# Fitting an antibody to a helical face of ComFB

A surface that mixes charged, polar and hydrophobic groups poses a difficult chemical problem: a binder must cover the nonpolar patches while compensating the neighbouring polar groups for the water they lose. The site considered here, on late competence development protein ComFB from Eubacteriales, is such a surface, built mostly from helices. None of these binders has been made or assayed, and all structures and binding effects are computed predictions.

Target sequence: MLINMMEHYVDERLSELLKDYNCCKCEVCLEDMKAFSLNRLPPKYVSTVNGQVFTRIKQELESQPSVDLDVAVIQAIQHISAKPRHD

Starting antibody Fv: VH: QVQLVQSGAEVKKPGSSVKVSCKASGGTFRDVLISWVRQAPGQGLEWMGGIVPLTGRTNYAQKFQGRVTITADESTSTAYMELSSLRSEDTAVYYCARIDLEPESDSPSGMQPMDIWGQGTTVTVSS VL: QSALTQPASVSASPGQSITISCTGTSSDIGRYNSISWYQQHPGKAPKLLIFDVSERPSGVSHRFSGSKSGNTASLTISGLQAEDEADYYCASLYGPSQWVFGTGTKVTVL

In silico complex, binder last:
């Protein structure tokens, strides 16, 4: 199965960074933040074998958080929080 | 007004290290990107790396990987750049610059420019 | 990452227009619209003139305009004035949070 590991990185990082923000965290806002972040990041597609990502690839992806991820997620939180789609 | 004020000029010997400070006032410090840019005499601007003070995460240009360390102290609104193993070709003016992370538009590229610059710090490396 | 290519110098008389080119690759200028231009007078820090290819920050004269086509960005200074004599640098992303500057162009007002 083909998966984009960046979706998992964004989910995880949003969860961590949102603790530092007093903003709406409803399902609509969270999905908008995720979409905003993903559109600013290169995808990291991997294929799975029997539902498993190769251990070496997983270690490389998880052991090197980048400033790119933090910038995209912070931008997403700030942008979506200023213009929530719900009223 | 948002300002970045850097530490004063330094004269260093080859093989030593220098640590330049960049203090922010009049604006946000945590959720911005602080970049470091240098300019050797008579030469152009060269991006060195940056830090997100909120998270402490850094990125470095490949040329400086292993010699540069960028840090930030949120309590003093100050970023630092330390360059080690100095050589004469490291003689330059070192700038810090701010990138506000709030997007001006919904553009996919979304990255703001370096809109606020420090005054620069002259580092001279001589024997 | 190689610097973006700019002409070393450009000169013109007051009132004329000049255009400064900034040539990169499909990995930087060709891919990103986060392209900016900076003005630097001698002994001073760079000052932002143009961002997002063509946008002017508040307080920057309408005489400055920007554009891009393919892998080349351009800065145009119309109605050249003595205070426009400075060095000009383009910058582009070449990754989501990674920047590269141009080689710089010295503008001389004759």
């Amino acid at each position: 199965m083909l998966i984009n590991m960046m979706e998992h990185y964004v989910d995880e990082r949003l969860s961590e960074l949102l603790k530092d923000y007093n903003c709406c965290k409803c399902e609509v806002c969270l999905e908008d933040m995720k979409a905003f972040s993903l559109n600013r990041l290169p995808p990291k597609y991997v294929s799975t074998v029997n539902g498993q990502v190769f251990t070496r690839i997983k270690q490389e992806l998880e052991s090197q958080p980048s400033v790119d991820l933090d910038v995209a997620v912070i931008q997403a939180i700030q942008h979506i929080s200023a213009k929530p789609r719900h009223d | 007004q948002v300002q970045l004020v850097q530490s004063g000029a330094e004269v260093k010997k080859p093989g030593s290290s220098v640590k330049v400070s960049c203090k922010a006032s009049g604006g946000t410090f945590r959720d911005v990107l602080i970049s470091w840019v240098r300019q050797a005499p008579g030469q152009g601007l060269e991006w060195m790396g940056g830090i997100v003070p909120l998270t402490g995460r850094t990125n470095y240009a490949q040329k400086f990987q292993g010699r540069v360390t960028i840090t930030a102290d949120e309590s003093t609104s100050t970023a630092y750049m330390e360059l080690s193993s100095l050589r004469s070709e490291d003689t330059a003016v070192y700038y810090c610059a701010r990138i506000d992370l709030e997007p001006e538009s919904d553009s996919p590229s979304g990255m703001q420019p370096m809109d606020i610059w420090g005054q620069g710090t002259t580092v001279t490396v001589s024997s | 990452q190689s610097a973006l290519t700019q002409p070393a110098s450009v000169s013109a008389s007051p009132g004329q227009s000049i255009t400064i080119s900034c040539t990169g690759t499909s990995s930087d200028i060709g891919r990103y619209n986060s392209i900016s231009w900076y003005q630097q007078h001698p002994g001073k820090a760079p000052k932002l003139l143009i961002f997002d290819v063509s946008e002017r920050p508040s307080g920057v004269s309408h005489r400055f305009s920007g554009s891009k086509s393919g892998n080349t960005a351009s800065l145009t200074i119309s109605g050249l004035q003595a205070e426009d004599e400075a060095d000009y640098y383009c910058a582009s992303l070449y990754g989501p949070s990674q920047w590269v500057f141009g080689t710089g162009t010295k503008v001389t007002v004759l």

Residues are numbered sequentially along each chain, not by an antibody numbering scheme. Binder residues are labelled heavy-chain or light-chain, and all others belong to the target. At the outset, the heavy-chain loops reach Tyr21 and the helix running from Val67 to His79, while the third light-chain loop meets Asp68. Each variant is built on the best design so far, called the working design, and compared with it.

## 1. Heavy-chain 31 and 57

The first variant changes heavy-chain aspartate 31 to glycine and arginine 57 to leucine. Predicted binding is much weaker, and the starting antibody remains the working design. The aspartate hydrogen-bonds to Tyr21 and Gln78, while the arginine forms a salt bridge with Asp70 despite lying near the like-charged Arg13. Neither new side chain can make such bonds, which may explain the loss, but the modelled complex is too uncertain for its contacts to be read.

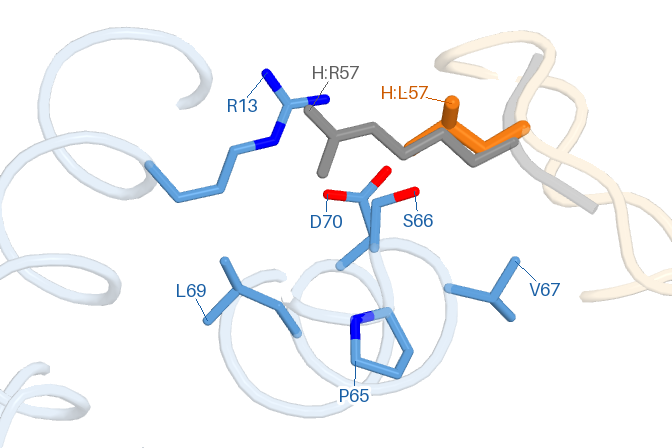
Heavy-chain arginine 57 to leucine near Arg13 and Asp70, with the old side chain gray, the new one orange and target residues blue. In every panel, a dashed line is a polar contact in that particular model; only those that persist from model to model count as bonds in the text.

## 2. Heavy-chain 31 and 102, light-chain 95

Heavy-chain aspartate 31 to asparagine and glutamate 102 to aspartate accompany light-chain glycine 95 to serine. The variant comes out ahead in the prediction, and all three swaps are kept. The asparagine retains the hydrogen bond to Tyr21 but not the one to Gln78, which the new aspartate now bonds in place of the glutamate's backbone. The serine adds a hydrogen bond to Asp68 where glycine had no stable contact. A hydroxyl suits a carboxylate, although the gain cannot be assigned to one swap.

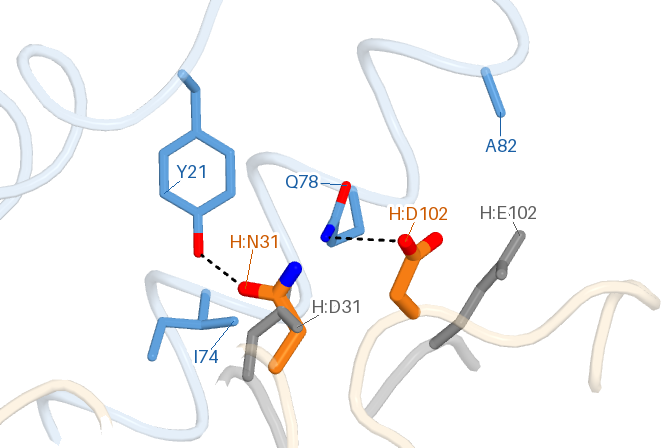
Heavy-chain aspartate 31 to asparagine and glutamate 102 to aspartate, with Tyr21, Ile74 and Gln78.

## 3. Heavy-chain 58, light-chain 96

With heavy-chain threonine 58 to alanine and light-chain proline 96 to glutamine, computed binding goes up, and this becomes the working design. Threonine and alanine both only graze Val67. The glutamine preserves the proline's packing against Asp68 and Val71 and adds hydrogen bonds to Gln75, Asp68 and the backbone of Arg40. Its reach, and the backbone NH that proline lacks, may contribute.

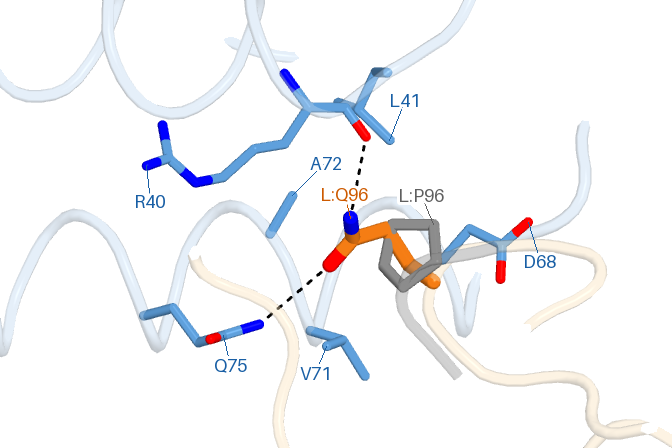
Light-chain proline 96 to glutamine among Arg40, Asp68, Val71 and Gln75.

## 4. Light-chain 96 and 98

Light-chain glutamine 96 to proline reverses that swap, alongside light-chain glutamine 98 to threonine. The pair scores above the working design and is carried forward. The proline gives up the glutamine's hydrogen bonds, so these are evidently dispensable, and the threonine trades a marginal contact with Asp68 for one with Gln64. Elsewhere, heavy-chain Asn59 gains hydrogen bonds to Ser63 and the Gln64 backbone, suggesting that the benefit comes indirectly from how the loops settle.

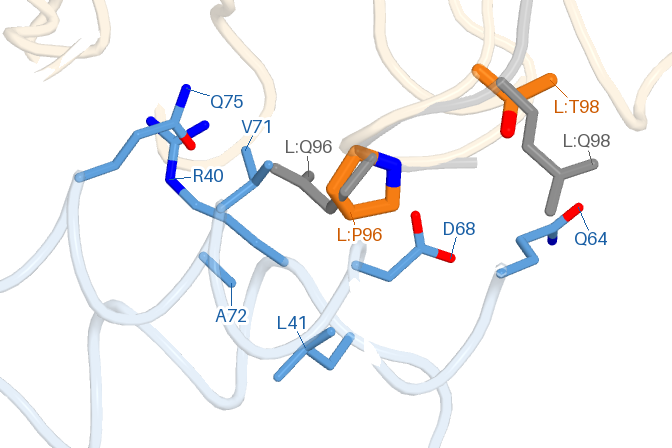
Light-chain glutamine 96 to proline and glutamine 98 to threonine, with Arg40, Gln64, Asp68 and Val71.

## 5. Light-chain 95 and 96

Light-chain serine 95 to lysine and proline 96 to methionine are together predicted to be very harmful, and are discarded. Although lysine could in principle pair with Asp68, it finds no lasting partner, and the serine's hydrogen bond disappears. The methionine touches Asp68 but misses Val71, and heavy-chain Asn59 loses its bonds to Ser63 and Gln64. Two long, flexible side chains may fit this turn poorly.

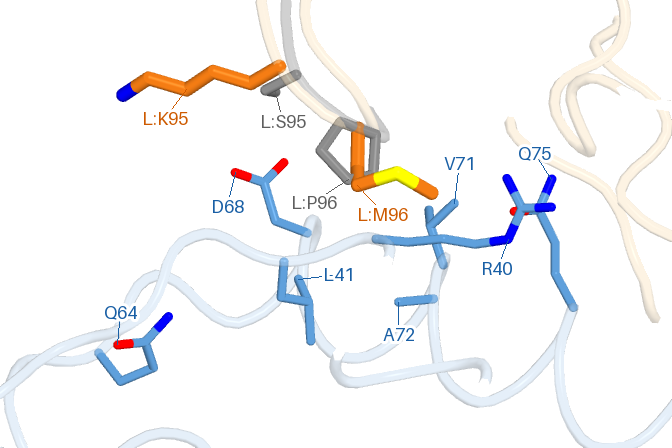
Light-chain serine 95 to lysine and proline 96 to methionine near Asp68 and Val71.

## 6. Heavy-chain 105, light-chain 97

Combining heavy-chain serine 105 to tyrosine with light-chain serine 97 to asparagine leaves the variant far behind in the prediction. Neither heavy-chain side chain holds a steady contact in this comparison. The light-chain serine bonds Asp68 through both its hydroxyl and its backbone, and rests against Val67. Asparagine still bonds Asp68 but loses the backbone link and packs against Val71 instead, perhaps because the larger amide displaces the loop.

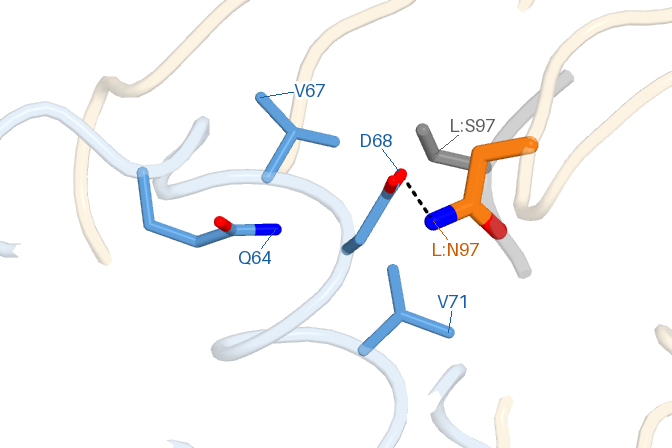
Light-chain serine 97 to asparagine beside Val67, Asp68 and Val71.

## 7. Heavy-chain 57, 102 and 111

This variant carries heavy-chain arginine 57 to threonine, aspartate 102 to serine and methionine 111 to histidine. Its predicted binding is weaker, so the working design stands. Threonine hydrogen-bonds to Asp70 but gives up the salt bridge and the bond to the Ser66 backbone. The serine largely withdraws from Gln78, while histidine packs against Arg40 as methionine does. Escaping the repulsion from Arg13 apparently does not offset the combined losses.

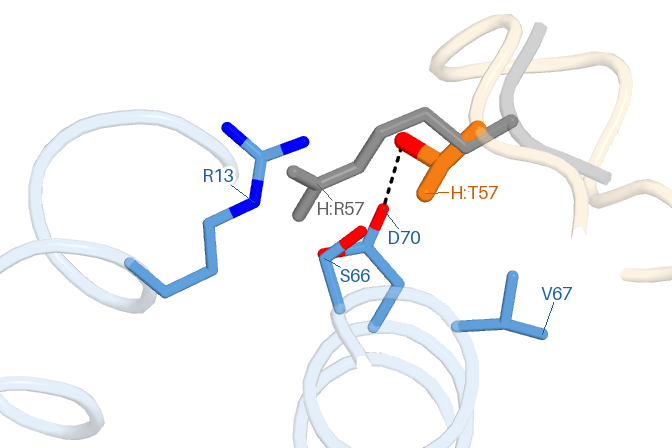
Heavy-chain arginine 57 to threonine with Arg13, Ser66, Val67 and Asp70.

## 8. Heavy-chain 101, light-chain 94

Computed binding goes down with heavy-chain leucine 101 to tyrosine and light-chain tyrosine 94 to asparagine, and neither is kept. The leucine lies against Ile74 and Gln75, whereas its replacement moves to Gln78 and bonds that residue's backbone. The asparagine loses only a glancing contact with Gln64. The aromatic ring may be too large for the leucine's place on the helix.

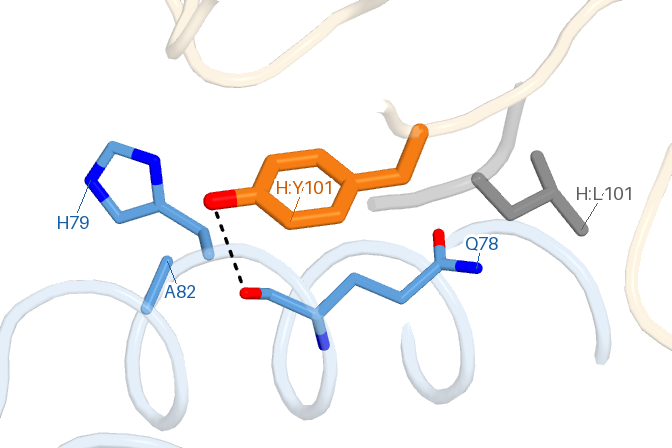
Heavy-chain leucine 101 to tyrosine near Gln78, His79 and Ala82, with the old binder superimposed on the new pose.

## 9. Heavy-chain 55 and 110

The swaps are heavy-chain threonine 55 to isoleucine and glycine 110 to leucine, and the result scores far below the working design. Isoleucine reaches Leu17 but stays against Asp70 without the threonine's hydrogen bond, probably covering a charge that it cannot satisfy. The leucine gains a backbone hydrogen bond to Arg40, which the glycine only brushes, but this does not rescue the pair.

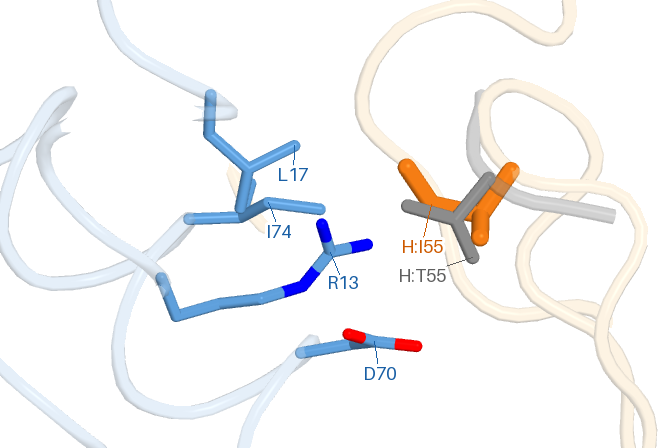
Heavy-chain threonine 55 to isoleucine near Leu17, Asp70 and Ile74.

## 10. Heavy-chain 31 and 59

Heavy-chain asparagine 31 to isoleucine and asparagine 59 to valine make predicted binding much weaker, and both are dropped. The isoleucine keeps contact with Gln78 but loses Tyr21. The valine keeps Val67 but loses the hydrogen bonds to Ser63 and the Gln64 backbone. The amides seem to provide polar attachments that hydrocarbon side chains cannot replace.

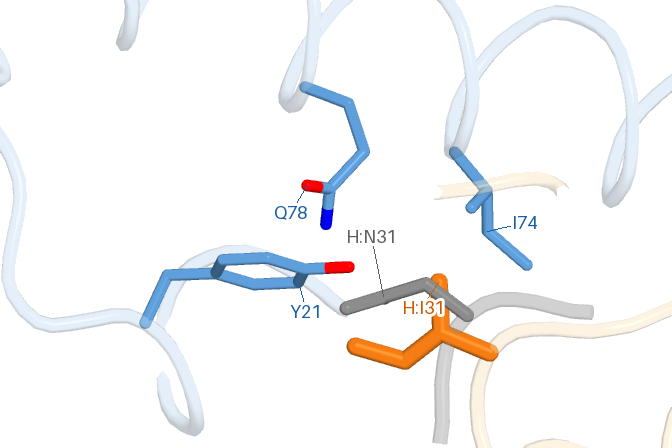
Heavy-chain asparagine 31 to isoleucine with Tyr21, Ile74 and Gln78.

## 11. Heavy-chain 110 and 112

Heavy-chain glycine 110 to serine, paired with glutamine 112 to asparagine, is predicted to be helpful, and the working design takes up both. Their own contacts do not explain this: the serine only skims Arg40, as glycine does, and neither amide engages the target. Heavy-chain Pro108 now packs against Asn39 and light-chain Ser95 against Gln64, so a change in loop shape is possible.

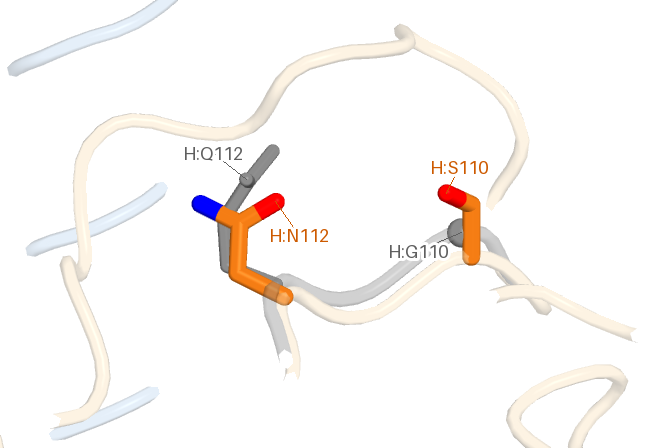
Heavy-chain glycine 110 to serine and glutamine 112 to asparagine, with no target residue near enough to draw.

## 12. Heavy-chain 101, light-chain 97

After heavy-chain leucine 101 to isoleucine and light-chain serine 97 to alanine, computed binding goes down sharply, and the variant is set aside. Isoleucine retains Ile74 and Gln75 and adds Val71 and a backbone bond to Gln78. Alanine retains the serine's packing and backbone bond but has no hydroxyl for Asp68. That missing bond is a plausible cause, though heavy-chain Asn59 also loses its hydrogen bonds and the swaps are not tested separately.

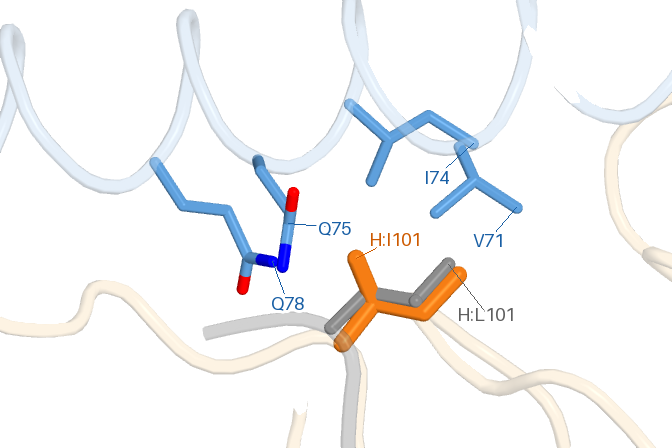
Heavy-chain leucine 101 to isoleucine against Val71, Ile74, Gln75 and Gln78.

## 13. Heavy-chain 101, 106 and 107

Here the swaps are heavy-chain leucine 101 to aspartate, aspartate 106 to asparagine and serine 107 to aspartate. The variant comes out behind in the prediction. The aspartate replacing leucine leaves Ile74 and Gln75, as might be expected of a charge beside a nonpolar patch. The asparagine loses His79, and the other new aspartate forfeits the serine's backbone bond to Arg40 without forming a salt bridge.

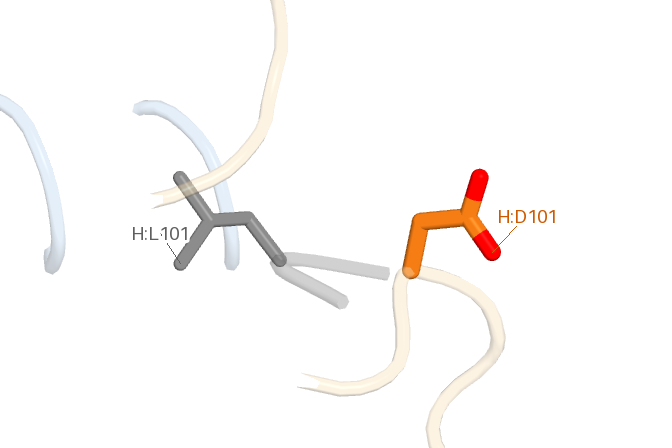
Heavy-chain leucine 101 to aspartate, with the old binder superimposed on the new pose and no target residue within drawing range.

## 14. Heavy-chain 55 and 106

Heavy-chain threonine 55 to isoleucine recurs, now with aspartate 106 to tryptophan, and scores below the working design. The tryptophan extends the aspartate's contact with His79 to Phe36 and Ile80, a chemically reasonable setting for an indole. The isoleucine again removes a hydrogen bond to Asp70, and heavy-chain Arg57 again loses the Ser66 backbone. These losses may mask any benefit from the tryptophan.

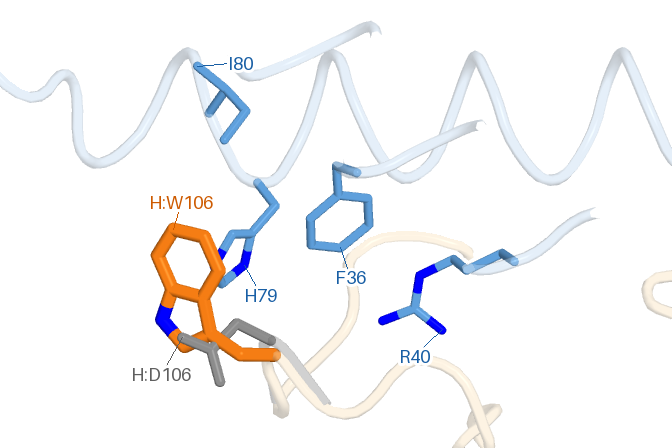
Heavy-chain aspartate 106 to tryptophan with Phe36, Arg40, His79 and Ile80.

## 15. Light-chain 32 and 97

For light-chain tyrosine 32 to leucine with serine 97 to arginine, predicted binding is far weaker, and the working design is unchanged. The leucine loses only a faint contact with Arg40. The arginine keeps the backbone bond and forms a salt bridge with Asp68, but shifts from Val67 to Val71, while heavy-chain Asn59 loses Ser63. Close fit probably matters more here than complementary charge.

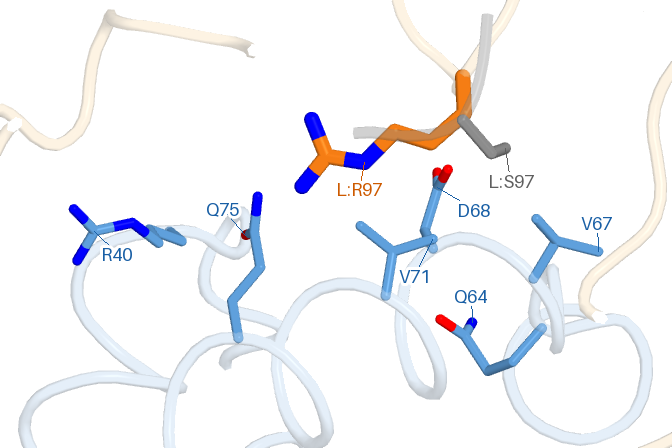
Light-chain serine 97 to arginine near Val67, Asp68 and Val71.

## 16. Heavy-chain 58 and 110

Heavy-chain alanine 58 to tyrosine and serine 110 to glutamate are predicted to be strongly harmful in combination, and are not adopted. Like alanine, the tyrosine hardly meets Ser63 and Val67. The glutamate adds a backbone bond to Arg40 but no salt bridge. Heavy-chain Leu54 loses Ile74 and heavy-chain Arg57 loses the Ser66 backbone, suggesting that the added bulk disturbs neighbouring contacts.

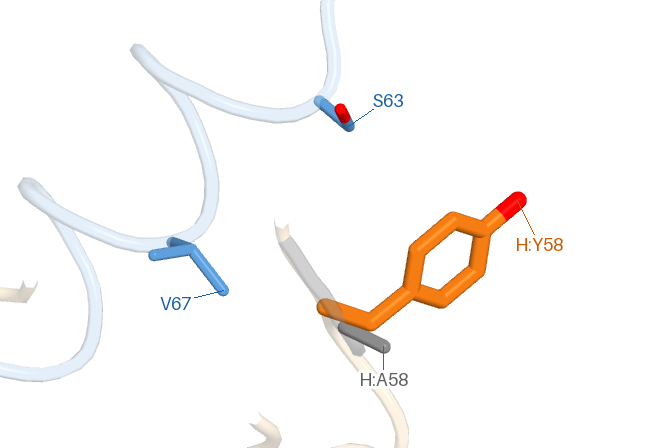
Heavy-chain alanine 58 to tyrosine beside Ser63 and Val67.

## The resulting design and the demands of the site

The best design overall is variant 11, with a confidently modelled interface and predicted binding far stronger than at the start. It carries heavy-chain Asn31, Ala58, Asp102, Ser110 and Asn112, and light-chain Ser95 and Thr98.

Final sequence: VH: QVQLVQSGAEVKKPGSSVKVSCKASGGTFRNVLISWVRQAPGQGLEWMGGIVPLTGRANYAQKFQGRVTITADESTSTAYMELSSLRSEDTAVYYCARIDLDPESDSPSSMNPMDIWGQGTTVTVSS VL: QSALTQPASVSASPGQSITISCTGTSSDIGRYNSISWYQQHPGKAPKLLIFDVSERPSGVSHRFSGSKSGNTASLTISGLQAEDEADYYCASLYSPSTWVFGTGTKVTVL

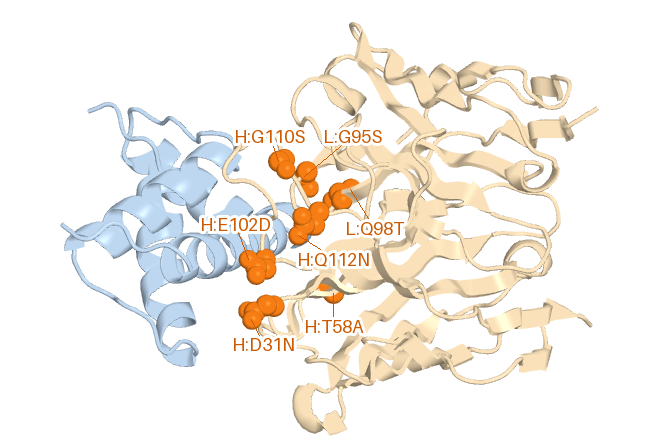
The final complex, with the target pale blue, the binder pale orange and side chains that differ from the start as orange spheres.

Because every variant combines swaps, the preferences at single positions are inferences. The predictions favor well-fitted hydrogen-bonding partners for the target's two central carboxylates: light-chain Ser95 and Ser97, flanking a proline, for Asp68, and heavy-chain Thr55 and Arg57 for Asp70. On either side, they favor amides, with heavy-chain Asn31 at Tyr21 and heavy-chain Asn59 at Ser63 and Gln64. Ile74 suits moderate aliphatic side chains such as heavy-chain Leu54 and Leu101, and the third heavy-chain loop meets Arg40 mainly through its backbone.

The predictions disfavor replacing these polar partners with hydrocarbon, placing long side chains at Asp68 even when their charge is complementary, and putting a ring or a charge at heavy-chain 101. Small residues are preferred at heavy-chain 58 and 110, and a new contact is seldom favored when established hydrogen bonds are lost along with it.